Designing a minibinder against FlgN

The target is the flagellar protein FlgN from a Syntrophomonadaceae bacterium, possibly a single domain of it. The binding site is mostly helical and mixes hydrophobic side chains with charged and polar ones. The binder has 91 residues and meets the site mainly through its helices 1 and 2.

Target sequence: MEAILREFIQVMDKQNQTLDQIFDLGEQKQHAIIVGQLKELDSLIQKEAGLVTNLEKLESQRFKLQQQLDVHDCTALEMVEWAGREYPQLQGEFEETINRLSYNLTRLKAINNHNNELIEQSLQYIESVQAILNGDIAGTYSDKGSPVDEKSGRQINLLDTRA

Starting binder: MRRRRFKDDDDDEDEEEREEIKEAREVIRRLLKLLAAFRKKGPGDLSPEEQLAFASLRTNVRTMALDLRFERRFGGLLGFWARLDDDDDDD

Here is the predicted structure of the unmutated complex.
């Protein structure tokens, strides 16, 4: 049981190392999205896909170990309390690993959300240009006395279109 | 009995993950719609600006698809492990 808990913590540490790398790629992806470096973004996505595959493998290992520990119906807090009662010498390491995992997952969610917002903004711009070019011009242009509004001067200036 | 699972269940964790998954899927659908519109013209018929937009859309689909893959696999774990911090401290 103690050996299984040590292995469980080790797998979570590897998850944290992998998440650290994914976060670093997320920051590089954010830069590439902002400046429109599509070739760099493609490269970063390929690297990230490999890390996600590794993370999935580690998660499957973690889940199997959790089943062997017979704590699969526990909350994260209950698992830490259990470990502190049964293996007090491991409690500090376990708490630190879980806290780091929570930190990594939280910050990764934040940067992924921001990157997706940037992509959606770019998409909205391209959609409005496509709508104009594909003949929705009559709906927009029928307000002849008005420019297409405040955003009409927003030309195809994808943050990046022209890098 | 706590119905807390690491994997998806139909409860509150599922609602948040499903919302994020739903939003990502909708962005991917919009991206794919534009890609299809550009493909109708054929690659040789695209202006340089259209070629750039097409490349951008394709890369953005790949970015969003990978994020969706991550969210589907790890979205529940975000909620599960993050609650340990919330128990210690208020945001």
């Amino acid at each position: 049981m103690e050996a299984i808990l040590r292995e469980f913590i080790q797998v979570m540490d590897k998850q944290n190392q992998t998440l650290d790398q994914i976060f670093d790629l997320g920051e590089q992806k954010q830069h590439a999205i902002i400046v429109g470096q599509l070739k760099e973004l493609d490269s970063l996505i390929q690297k990230e896909a490999g890390l996600v595959t590794n993370l999935e493998k580690l998660e499957s290992q973690r889940f199997k170990l959790q089943q062997q520990l017979d704590v699969h119906d526990c909350t994260a807090l209950e698992m830490v309390e259990w470990a502190g009662r049964e293996y007090p010498q491991l409690q500090g390491e376990f708490e630190e690993t879980i806290n780091r995992l929570s930190y990594n997952l939280t910050r990764l969610k934040a940067i992924n959300n921001h990157n997706n917002e940037l992509i959606e903004q770019s998409l909205q711009y391209i959609e409005s240009v496509q709508a104009i070019l594909n003949g929705d011009i009559a709906g927009t242009y029928s307000d002849k006395g008005s420019p297409v509004d405040e955003k009409s001067g927003r030309q195809i200036n994808l943050l990046d279109t022209r890098a | 009995m706590r119905r807390r699972r690491f994997k998806d269940d139909d409860d509150d964790e599922d609602e948040e993950e499903r919302e994020e998954i739903k939003e990502a899927r909708e962005v991917i659908r919009r991206l794919l719609k534009l890609l299809a519109a550009f493909r109708k013209k054929g690659p040789g018929d695209l202006s340089p600006e259209e070629q750039l937009a097409f490349a951008s859309l394709r890369t953005n689909v790949r970015t969003m698809a990978l994020d969706l893959r991550f969210e589907r696999r790890f979205g529940g774990l975000l909620g599960f492990w993050a609650r340990l911090d919330d128990d210690d401290d208020d945001d």

All structures and outcomes here come from a structure prediction model, and no binding was measured. Every edit is in the binder, and each design is made from, and compared with, the best design so far.

What does E20→W, in helix 1, do to the starting design?

Prediction: The modelled interface deteriorates sharply. E20 forms a salt bridge with the target's K109, and with tryptophan the model cannot place the binder reliably. Losing the charge pair, adding a bulky ring, or both may be responsible.

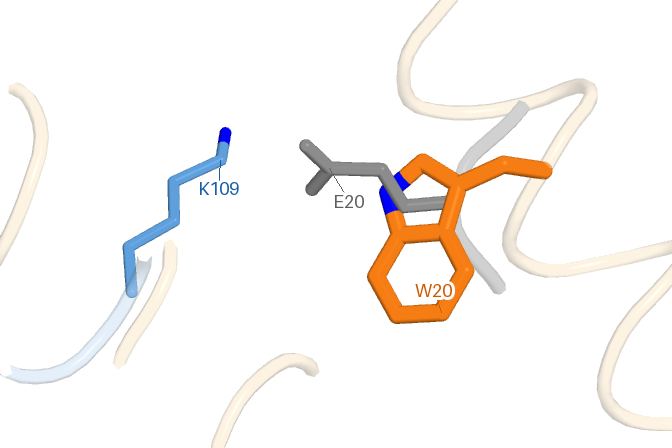
E20→W laid onto the earlier pose near target K109, with the old side chain gray, the new one orange and target residues blue. In every panel, a dashed line is a polar contact in that particular model; only those that persist from model to model count as bonds in the text.

How does the design fare with R4→V in a loop and R73→Y in helix 2?

Prediction: Predicted binding is greatly reduced. R4 has no lasting contact, whereas R73 lies against the target's E56 and E59 and hydrogen-bonds to its S60. The variant has no dependable placement. Removing a positive charge beside glutamates is the likelier cause, but the edits are not tested separately.

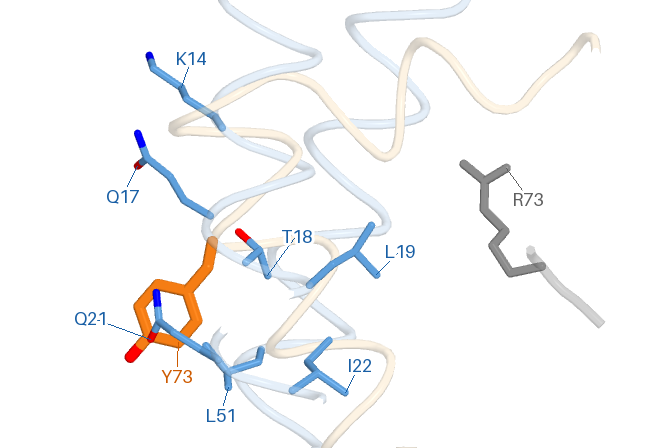
R73→Y laid onto the earlier pose, with target K14, Q17, T18, L19, Q21, I22 and L51.

What follows from L52→A and D87→Q, both in helix 2?

Prediction: This design scores below the starting one. Position 52 only grazes the target's L38, as leucine or alanine, and position 87 makes no stable contact in either form. The binder moves on the target, but these contacts do not explain the loss.

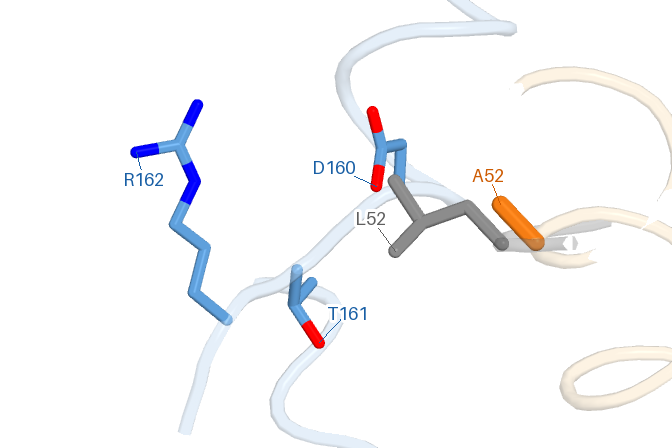
L52→A with target D160, T161 and R162.

What happens with R62→M and M64→W in helix 2?

Prediction: Predicted affinity is much lower. The binder's R62 pairs with the target's D42 and rests on its I45, while M64 lies against target N116 and I119. After the edits, the binder's position is uncertain. Methionine cannot form the salt bridge and tryptophan may crowd its neighbours, so either could be to blame.

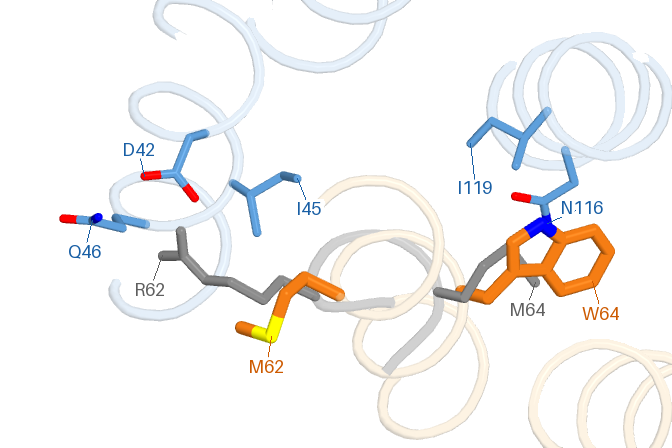
R62→M and M64→W with target D42, I45, Q46, N116 and I119.

What is the effect of R2→S in a loop together with D67→S in helix 2?

Prediction: Predicted binding is essentially unchanged. Position 2 loses its contact with the target's T75. D67 touches target N112 and sits near the like charge of target E48, whereas S67 just brushes target L105. Relieved repulsion might offset the lost contacts, but the binder adopts a different pose, which clouds the comparison. The edits are not kept.

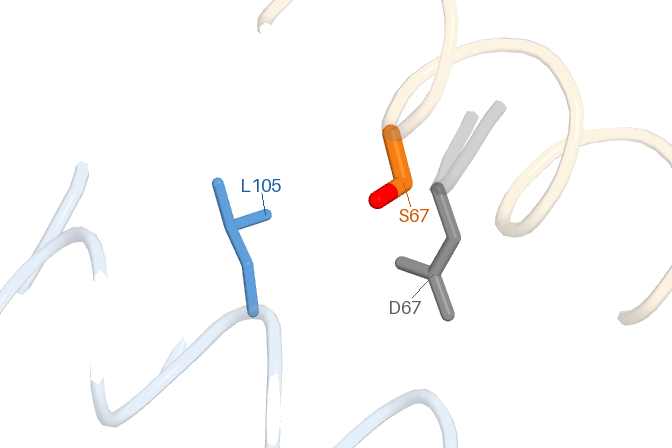
D67→S with target L105, the old binder laid onto the new pose.

How does T59→I, in helix 2, compare?

Prediction: The modelled interface improves. T59 touches the target's L41 and hydrogen-bonds to its D42. Isoleucine gives up that bond but still contacts both residues and also reaches target L38. A larger nonpolar side chain probably suits these leucines better than a hydroxyl does. This becomes the best design so far, and T59→I is carried forward.

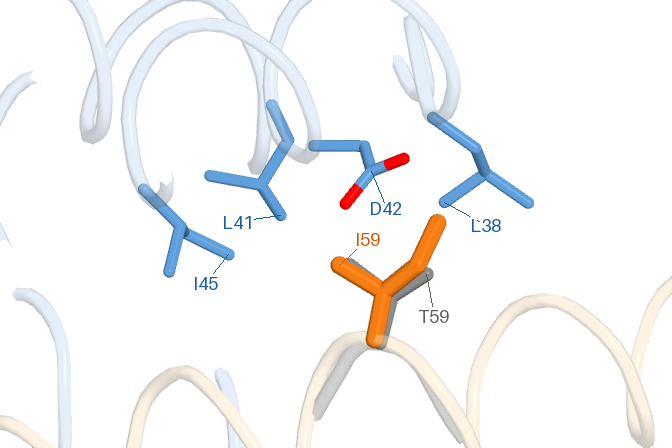
T59→I with target L38, L41, D42 and I45.

What does F80→A, late in helix 2, do?

Prediction: The design scores about level with the best design so far. F80 covers the target's T75, A76 and M79, while alanine scarcely reaches T75. Nearby, the binder's W81 gains a backbone hydrogen bond to target A76, and the binder's L77 trades target E59 for L105. Such adjustments may make up for the missing ring. The edit is not kept.

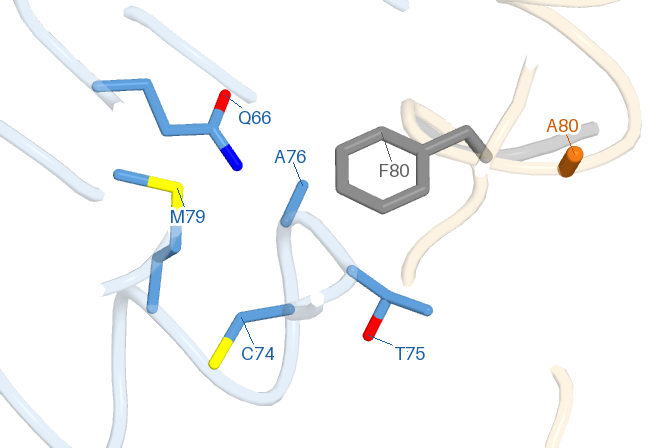
F80→A with target Q66, C74, T75, A76 and M79.

What about A82→I and L84→A, in the same stretch?

Prediction: Predicted affinity stays about the same. Isoleucine turns a faint contact with the target's S102 into packing against its L101 and S102. Alanine at 84 touches target T75 in place of leucine's contacts with target A76, L77, V80 and I98. The gain and loss may cancel, or this end of the helix may simply be tolerant. Neither edit is kept.

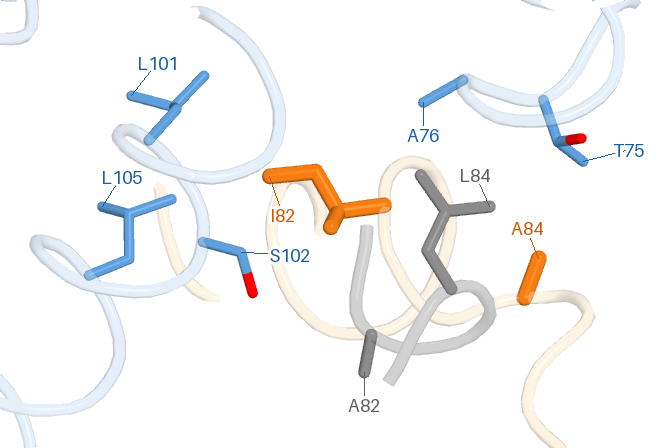
A82→I and L84→A with target T75, A76, L101, S102 and L105, the old binder laid onto the new pose.

How does the design respond to F74→M in helix 2?

Prediction: Predicted binding is strongly reduced. Methionine touches the same target residues as phenylalanine, L55, E56 and E59, yet the binder shifts. Its D67 and R73 lose hydrogen bonds to target N112 and S60, and its E71 loses a salt bridge to target K109. The rigid ring may seat the helix in a way that a flexible chain cannot.

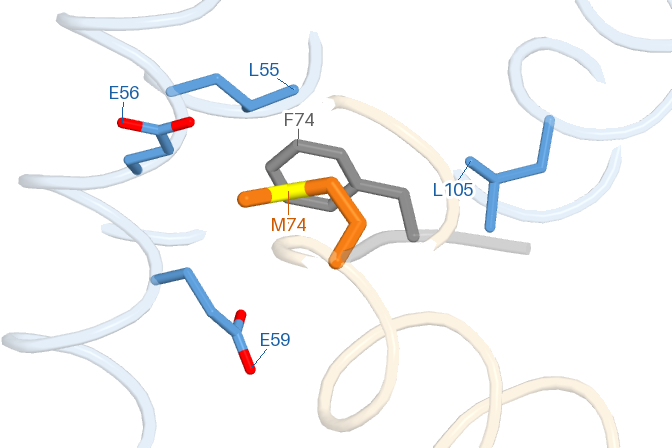
F74→M with target L55, E56, E59 and L105.

What comes of A53→F, early in helix 2?

Prediction: The design scores far below the best design so far. Both alanine and phenylalanine contact the target's I126, and the binder's W81 gains a contact with target L105. The contacts do not account for the drop, though the ring may be too large for this spot.

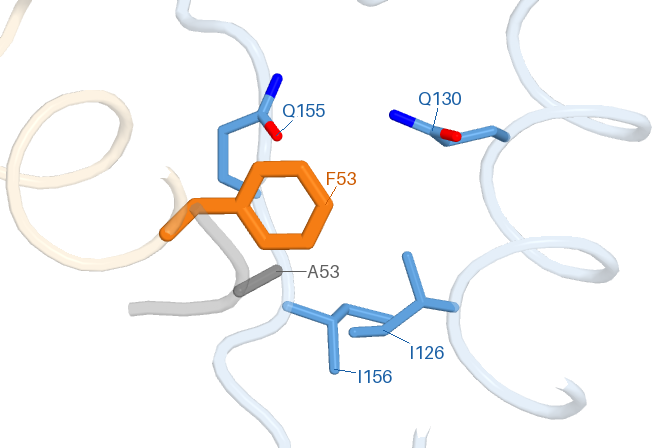
A53→F with target I126, Q130, Q155 and I156.

What does R62→E do in helix 2?

Prediction: The modelled interface deteriorates badly. The salt bridge to the target's D42 gives way to neighbouring negative charges, and the binder is displaced. Repulsion is a likely cause. The earlier design containing R62→M also lacks the positive charge, so both results fit a preference for it here.

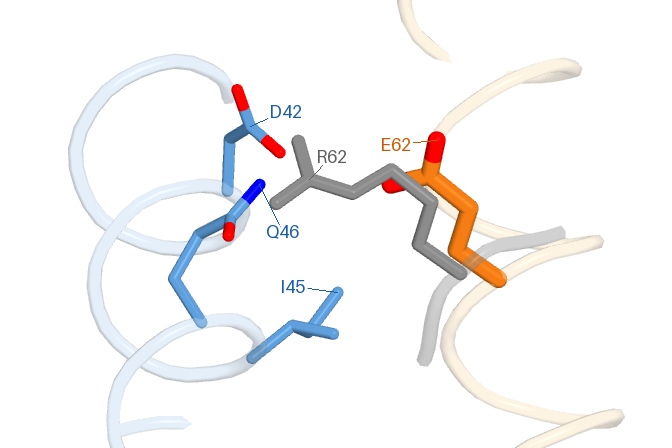
R62→E with target D42, I45 and Q46.

How do L34→Q in helix 1 and N60→Y in helix 2 fare together?

Prediction: Predicted affinity is higher. L34 contacts the target's L123, I126, E127 and Q130, of which glutamine keeps only E127, although the binder's F38 now meets Q130. N60 touches target I119, and tyrosine extends this to target L41 and S122. The ring plausibly fills space between target helices, but neither edit can be credited alone. Both join T59→I in the best design so far.

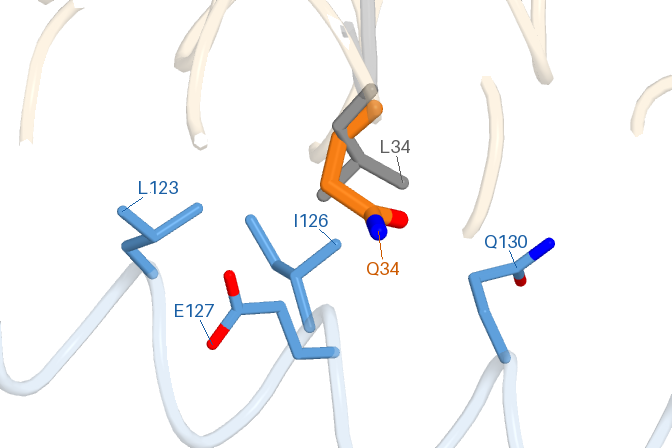
L34→Q with target L123, I126, E127 and Q130.

What happens when A53→F is combined with T63→D in helix 2?

Prediction: Predicted binding is much reduced. F53 spreads beyond the target's I126 to its L123 and E127. Like threonine, D63 contacts target I45 and I119, and it gains a salt bridge to target K29 while approaching the negative charge of target E48. The binder shifts, and its V27 and R30 lose contact with target E120. A charge among isoleucines could be costly, but its effect cannot be separated from that of A53→F.

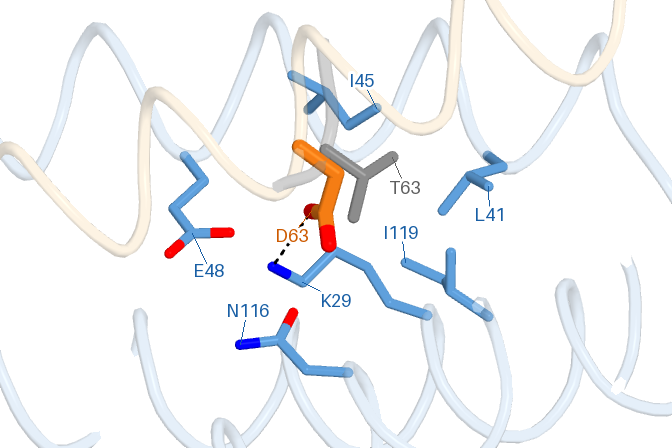
T63→D with target K29, L41, I45, E48, N116 and I119.

What does A53→F do alone, now that Q34 and Y60 are present?

Prediction: Predicted affinity is far lower. The ring again reaches the target's L123, I126 and E127, where alanine touches just I126. The binder moves, and its R30 loses target L123 and the salt bridges to target E120 and E127. The ring seems to push helix 1 out of place, and the large loss does not require T63→D.

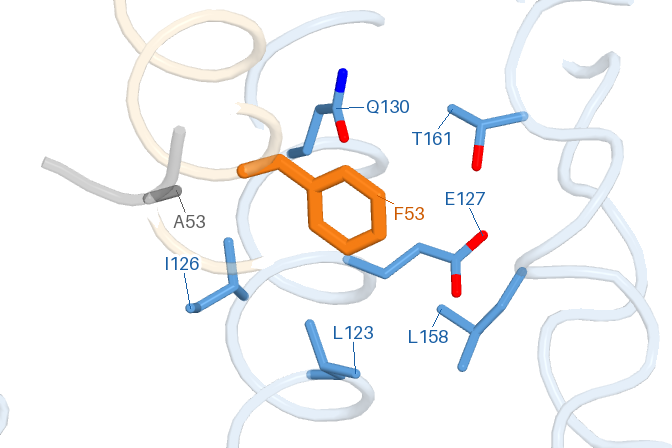
A53→F with target L123, I126, E127, Q130, L158 and T161.

How does A53→F fare alongside L66→V in helix 2?

Prediction: This design scores far below the best design so far. F53 contacts the target's L123 and I126, and the binder's R30 again loses target E120 and L123. The shorter valine keeps target E48 and A49 but lacks leucine's reach to target I45 and V52. A53→F alone causes a large loss, so the cost of L66→V is unknown.

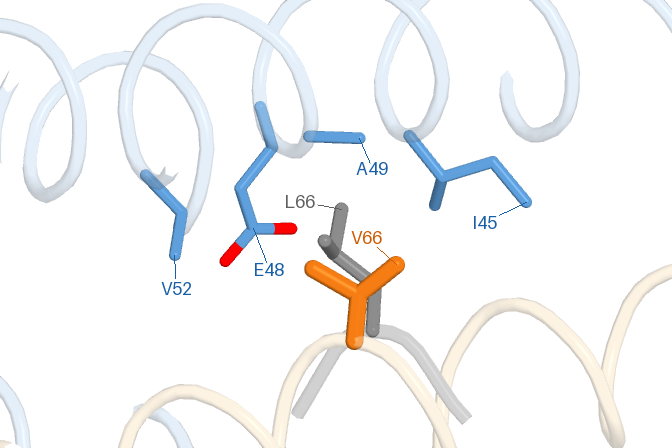
L66→V with target I45, E48, A49 and V52.

The best design overall carries T59→I, L34→Q and N60→Y. It scores far above the starting design, and its interface is predicted with confidence.

Final binder: MRRRRFKDDDDDEDEEEREEIKEAREVIRRLLKQLAAFRKKGPGDLSPEEQLAFASLRIYVRTMALDLRFERRFGGLLGFWARLDDDDDDD

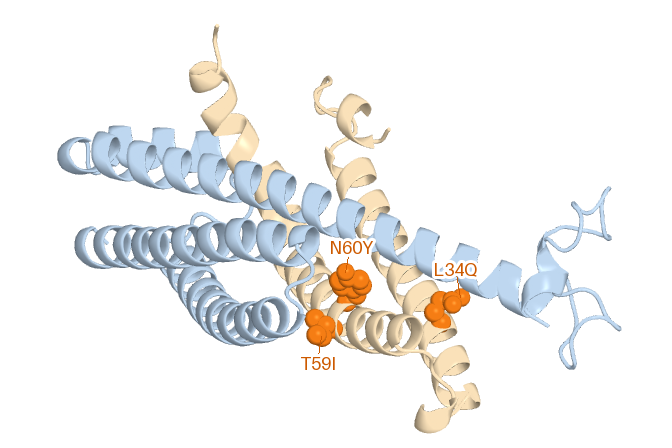
The final complex, with the target pale blue, the binder pale orange and side chains that differ from the start as orange spheres.

Against this target, the predictions favor a long helix 2 with hydrophobic contacts along its length. They favor isoleucine at 59 against the target's L38 and L41, phenylalanine at 74 against its L55, and a small residue at 53 beside its I126. Tyrosine at 60, near target L41, I119 and S122, is favored in combination with glutamine at 34. The binder's L66, F70 and W81 also make broad contacts, though none is tested alone, while positions 80, 82 and 84 appear more forgiving.

The predictions also favor complementary charges: binder E20 with target K109, and binder R62 with target D42. With less direct evidence, they support binder R30 beside target E120 and E127, and binder R73 beside target E56. They argue against tryptophan at 20, a bulky ring at 53, a negative charge at 62 and methionine at 74.